# Nanobody design against a bacterial BRCT domain-containing protein

Target, a bacterial BRCT domain-containing protein (possibly a single domain of it): MRKAYLLVHSETLGSRDQVKAVLNRLPEVLTWRYDLPHSFYILSEADAGTLARRIREESGNKGRFIVTEIASNKYGWLTPESWYLINQKRTKPKS

Starting nanobody, numbered sequentially along the chain: QVQLVESGGGLVQAGGSLRLSCGASGTLFGISYMGWYRQASGKQRELVASIDGPNKTRYADSVKGRFTISRDNAKNTVYLQMNSLKPEDTAVYYCKALLETRRGAASYWGQGTQVTVSS

Structure prediction before any mutation:
Amino acid sequence: MRKAYLLVHSETLGSRDQVKAVLNRLPEVLTWRYDLPHSFYILSEADAGTLARRIREESGNKGRFIVTEIASNKYGWLTPESWYLINQKRTKPKS
Amino acid sequence: QVQLVESGGGLVQAGGSLRLSCGASGTLFGISYMGWYRQASGKQRELVASIDGPNKTRYADSVKGRFTISRDNAKNTVYLQMNSLKPEDTAVYYCKALLETRRGAASYWGQGTQVTVSS
């Protein structure tokens, strides 16, 4: 099943563009979005441990980050596209 | 929806060459990444070659010097030229494209094309 993850990372994992490139290469990553610095929302069918291992491997086996599944108990101020991805686990359709 | 169609797979003798094509159709408003992946029977899907943004190419170590990825942006098509093929290259090859929008990207996959390299 698809799960929505929050990835929060340090600069030692990479810049936004470097982390984007890593996520783009991973078959475990279905979709990503960002709204906040040093973070991504990620859709994946993999568990957190597998996703984290693959991200670290593809980033050169270095850098600090956390990947956590986004629970139902959540609130915040994000774009509609990010909320749709998090809640529906799909990319928001174009209007 | 974006639809990806792979072609060019088949049976080839070791040392031979094949050229895979992956054409994208449908809503095409910003493909930022295209890549080829392969999955051998009983194994995990692995990246073979990718082209990201403005000509950033990457290759798996096992194919460097033998495979070349290229893209035709006008046609939203990516190619994989596979030379000096080995039996270890036998797999289903999948094309992936990412359509990047503002602050996000969605991946699309083709259904795959079989490549079989006989010794």

All structures and outcomes here were computed, and none was measured in an experiment.

Round 1. A105→S, in CDR3, scored about level with the starting design, which remained the incumbent. The alanine had rested against target W32, and their backbones shared a hydrogen bond. Serine kept both contacts and added hydrogen bonds to target T31 and W32. However, binder S107 lost its backbone-to-backbone bond with target L30, which may have offset the gain.

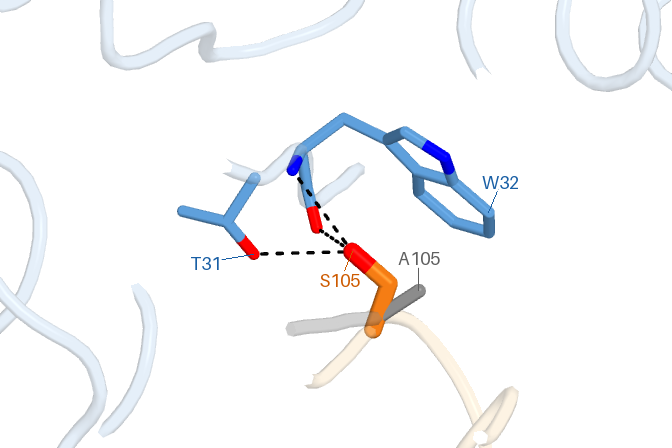
A105→S beside target T31 and W32, with the old side chain in gray, the new one in orange and target residues in blue. Throughout, dashed lines are the polar contacts of just the one model drawn; the text follows the consensus of the predictions, so the two can differ.

Round 2. A105→M scored far below the incumbent. No reliable pose emerged, so the new contacts could not be read. Because the backbone at binder position 105 paired directly with that of target W32, a long side chain was probably hard to accommodate.

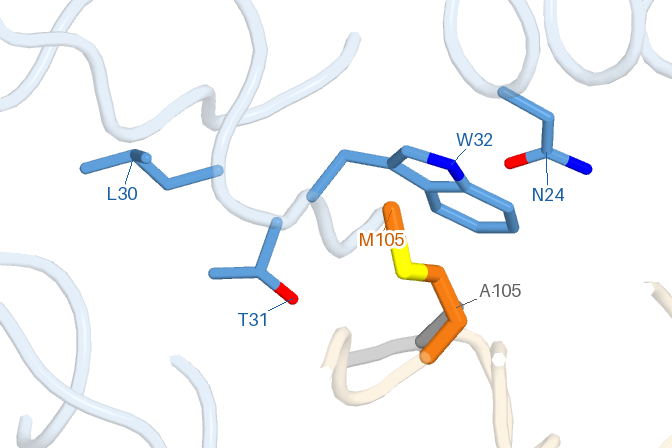
A105→M with target N24, L30, T31 and W32.

Round 3. R103→L, in CDR3, was predicted to impair binding. Leucine preserved the backbone hydrogen bond and the packing with target Y34, but could not replace the arginine's salt bridge to target D35. A positive charge near that aspartate may have been part of the arginine's value.

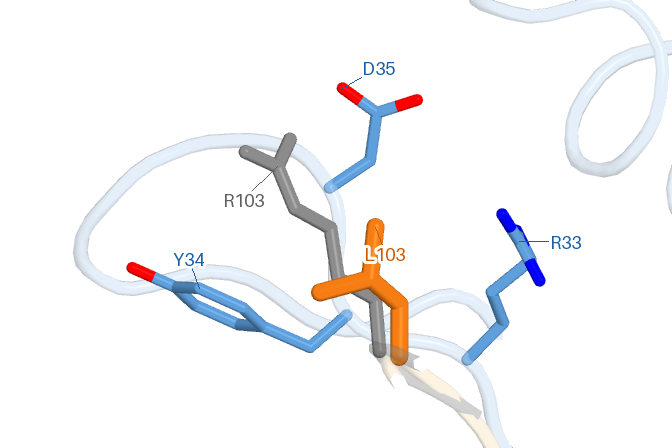
R103→L near target R33, Y34 and D35.

Round 4. R103→F also scored below the incumbent. The backbone bond to target Y34 survived, but both the salt bridge to D35 and the packing against Y34 disappeared. The rigid, uncharged ring seemed a poor substitute for a flexible arginine.

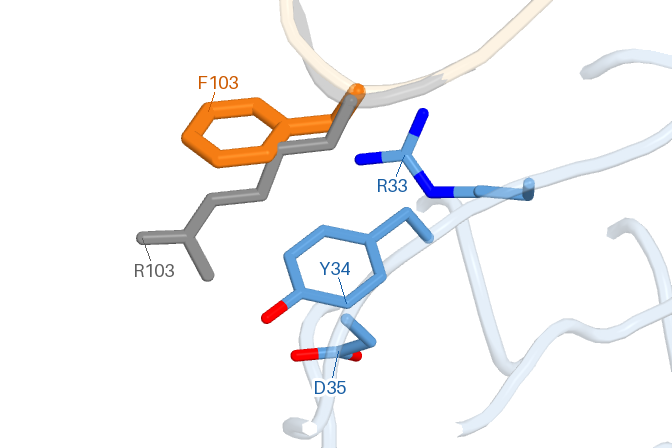
R103→F near target R33, Y34 and D35.

Round 5. A105→L was predicted to impair binding severely. As with methionine, the model could not place the nanobody with confidence. This again suggested little room for bulk where the alanine met target W32.

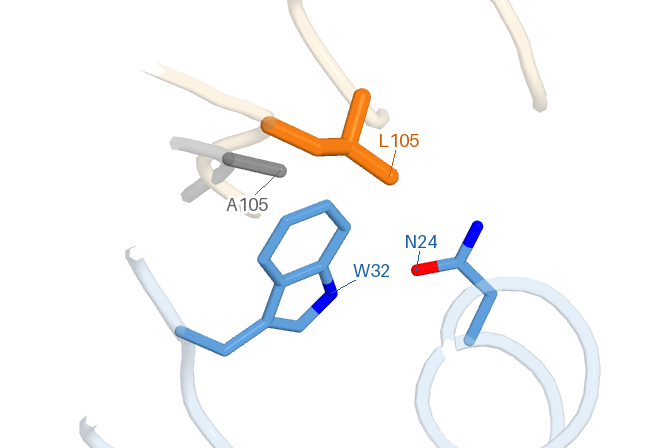
A105→L with target N24 and W32.

Round 6. S107→D, in CDR3, fell far below the incumbent and gave no dependable pose. The serine had hydrogen-bonded to the backbone of target L30 through both its main chain and its side chain. Aspartate normally cannot donate a side-chain hydrogen bond, and its charge may have been unwelcome beside the target's backbone carbonyls.

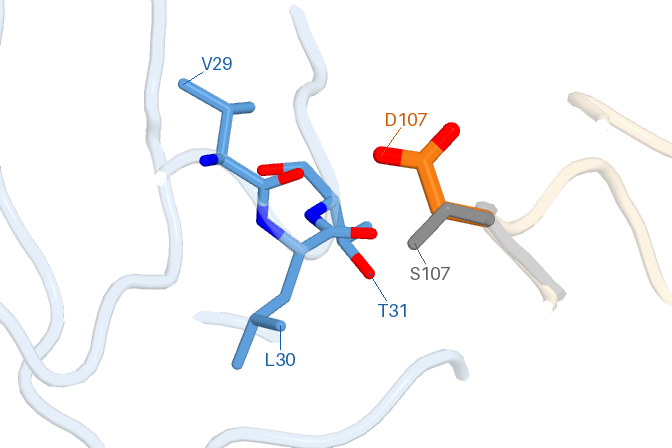
S107→D, laid onto the earlier design's pose, with target V29, L30 and T31.

Round 7. L98→H, in CDR3, scored far below the incumbent. Leucine had leaned on target N24, whereas histidine also reached K20 and W32, and the pose shifted. New hydrogen bonds formed to target N24, V29 and T31, but binder Y33 and Y37 both lost their hold on target R25. The polar ring appeared to have gained its contacts by displacing the nanobody from a better position.

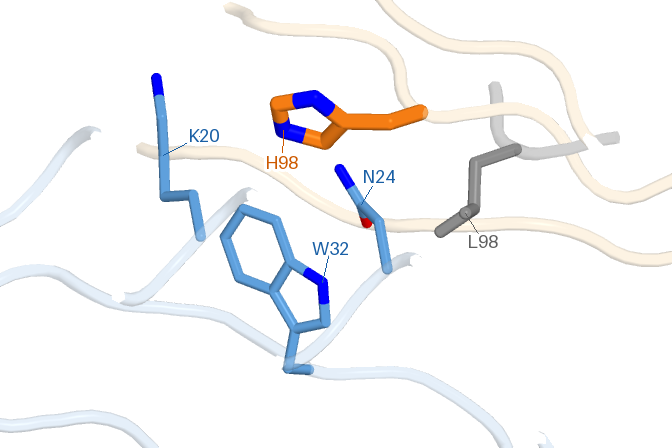
L98→H among target K20, N24 and W32.

Round 8. D52→Y, in CDR2, was predicted to weaken binding greatly. The aspartate had only grazed target A21 and N24, and tyrosine made no consistent contact with the target. Elsewhere, binder Y37 and L47 stopped packing against target R25, and binder E100 came away from target W32. The large ring may have disturbed the fit indirectly.

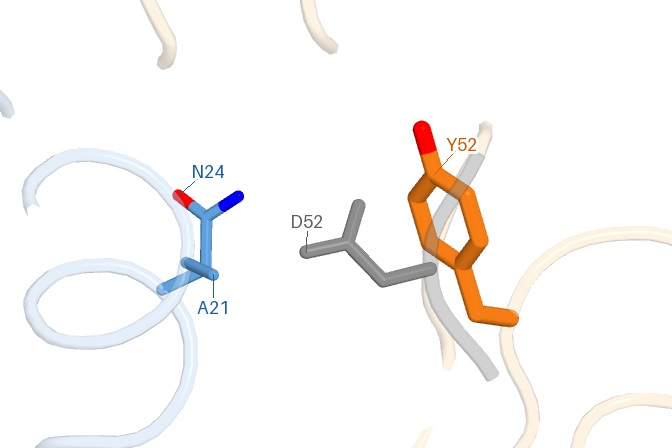
D52→Y near target A21 and N24.

Round 9. L98→V scored far above the incumbent and was carried forward. Valine sat against target N24 just as leucine had, so the contacts did not explain the size of the gain. Taken with the histidine result, it suggested a tight site suited to a compact, nonpolar side chain.

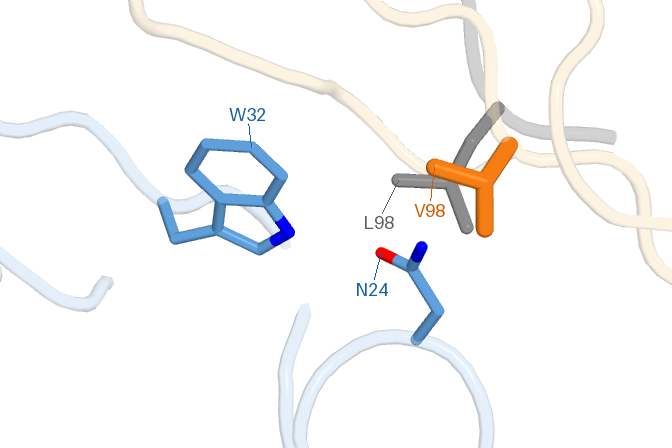
L98→V with target N24 and W32.

Round 10. Y33→W, in CDR1, scored below the new incumbent. Tryptophan lay against target N24 and R25, as tyrosine had, and the contacts offered no clear reason for the drop. The larger ring may simply have matched this helical surface less well.

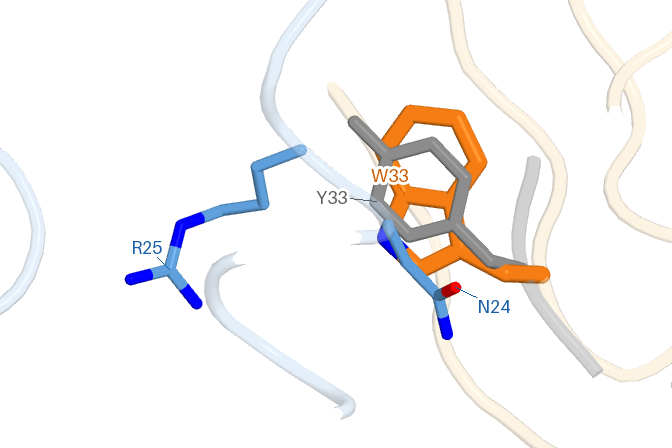
Y33→W against target N24 and R25.

Round 11. A106→G, in CDR3, left predicted binding essentially unchanged and was not kept. Alanine had only brushed target L30, T31 and T91, and glycine stayed in marginal contact with L30 and T31. The methyl group apparently contributed little.

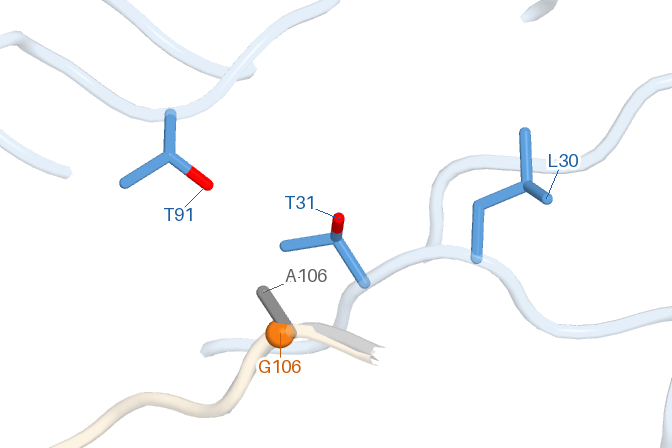
A106→G near target L30, T31 and T91.

Round 12. K96→Q, at the base of CDR3, scored far below the incumbent. Lysine had hydrogen-bonded to the backbone of target N24 and L26, where a helix gives way to a loop, and glutamine retained only the bond to N24. Carbonyls exposed at the end of a helix suit a positively charged donor, which probably explained why the shorter, neutral amide fell short.

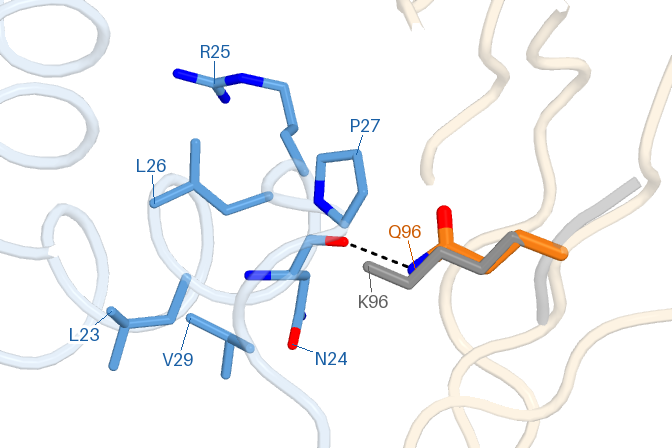
K96→Q with target L23, N24, R25, L26, P27 and V29.

Round 13. R103→L, now on the V98 background, was again predicted to impair binding. This time the incumbent's arginine had no salt bridge to target D35, and leucine kept the same backbone bond and packing with target Y34. A lost salt bridge therefore could not be the whole explanation at this position. Longer-range attraction to D35 or arginine's shape may have mattered, but the contacts did not settle it.

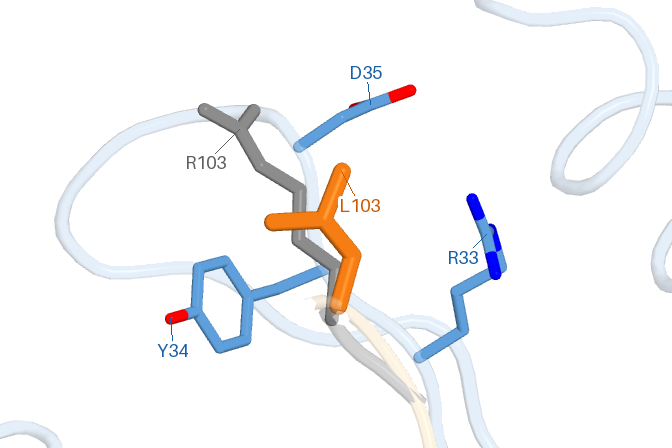
R103→L on the V98 background, near target R33, Y34 and D35.

Round 14. A105→M, also on the V98 background, scored below the incumbent. This time a pose was obtained, in which methionine kept the backbone bond to target W32, added one to T31 and lay against both residues. Binder E100 also gained packing with target K20. But binder K96 lost its bond to target L26, and binder S107 its backbone pairing with target L30, suggesting that the extra bulk was accommodated at the expense of nearby anchors.

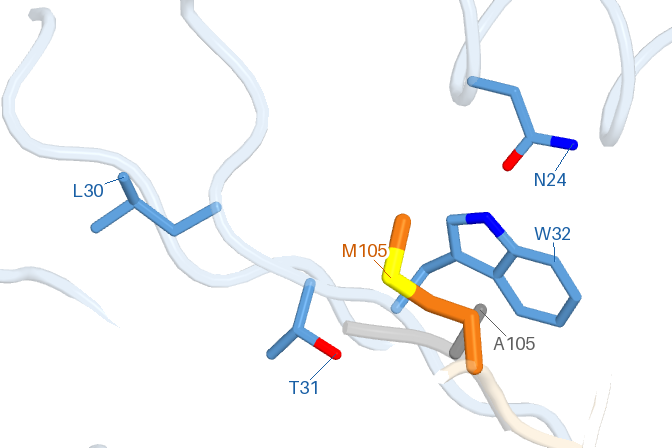
A105→M on the V98 background, with target N24, L30, T31 and W32.

Round 15. Y33→I was predicted to weaken binding. Isoleucine still touched target N24 but no longer reached R25. New contacts from binder R45 to target P27 and from binder E100 to target N24 evidently did not compensate. With tryptophan also scoring lower, tyrosine seemed to offer the most suitable size and shape of the residues tried.

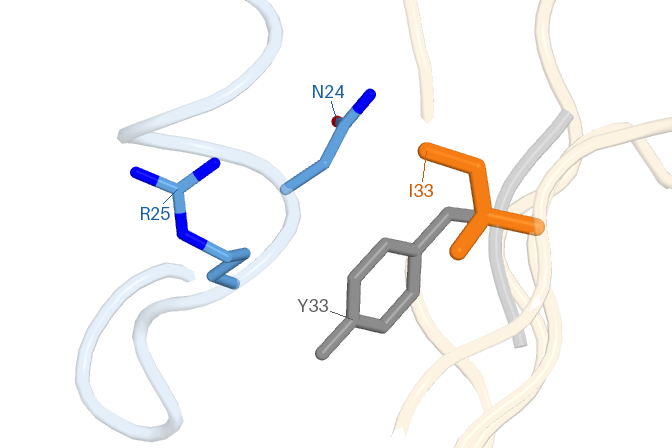
Y33→I beside target N24 and R25.

Round 16. G104→T, in CDR3, scored above the incumbent and replaced it. Glycine had made only glancing contact with target W32 and R33, while threonine both hydrogen-bonded to R33 and packed against it. Its hydroxyl and methyl groups plausibly suited a residue with both polar and aliphatic parts, and its branched shape may have favored an extended backbone along the target strand.

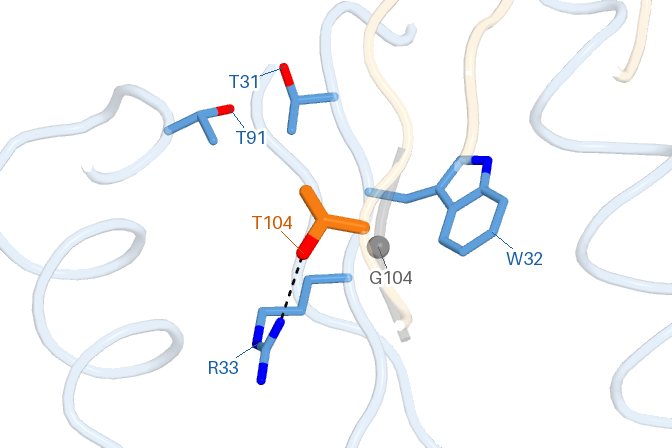
G104→T with target T31, W32, R33 and T91.

Round 17. A105→G, added to V98 and T104, was predicted to improve binding and was kept. Glycine gave up the alanine's packing against target W32 but retained the backbone hydrogen bond, and binder E100 gained packing with target K20. That E100 contact had also appeared with serine and methionine, so it was unlikely to explain the gain alone. Removing the side chain may have let the backbones settle together more comfortably, consistent with the poor results for leucine and methionine.

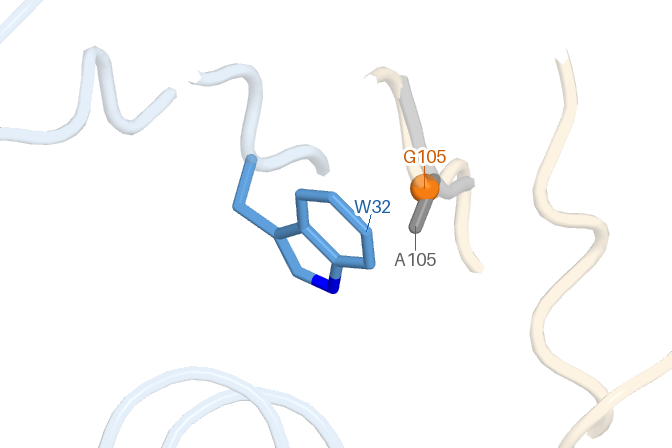
A105→G beside target W32.

The best design overall carried L98→V/G104→T/A105→G. It scored far above the starting nanobody, and its interface was predicted with confidence.

Final sequence: QVQLVESGGGLVQAGGSLRLSCGASGTLFGISYMGWYRQASGKQRELVASIDGPNKTRYADSVKGRFTISRDNAKNTVYLQMNSLKPEDTAVYYCKAVLETRRTGASYWGQGTQVTVSS

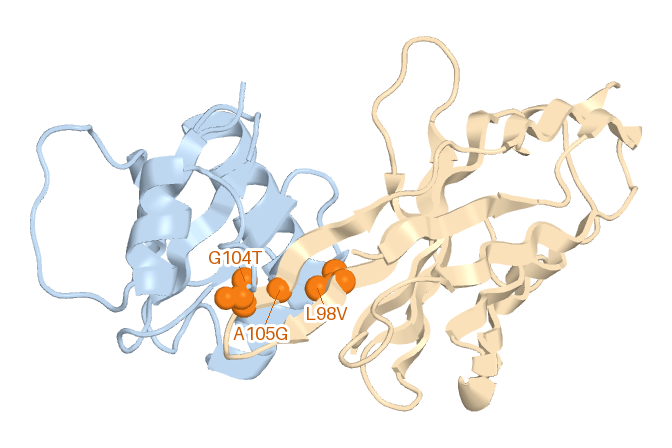
The final complex, with the target in pale blue, the binder in pale orange and the side chains that differ from the start as orange spheres.

The predictions favored a binder whose CDR3 followed the backbone of the target from L30 to Y34, with hydrogen bonds from binder R102, R103, G105 and S107. Along this stretch, they favored arginine at 103, threonine at 104 facing target R33, glycine or at most a small side chain at 105, and serine over aspartate at 107. Position 106 accepted alanine or glycine equally.

On the target's helix and the loop after it, the predictions favored lysine at binder position 96 for the backbone of N24 and L26, compact valine at 98 against N24, and tyrosine at 33 across N24 and R25. Binder Y37, L47 and W109 covered target R25 and P27, and binder E100 formed a salt bridge with target K20, although these positions were never varied.

The changes to avoid, by these predictions, were bulky side chains at 105, histidine at 98, tyrosine at 52, aspartate at 107, tryptophan or isoleucine at 33, and the neutral replacements tried at 96 and 103. Extra contacts did not improve predicted binding when they came with the loss of existing backbone hydrogen bonds or of the packing around target R25.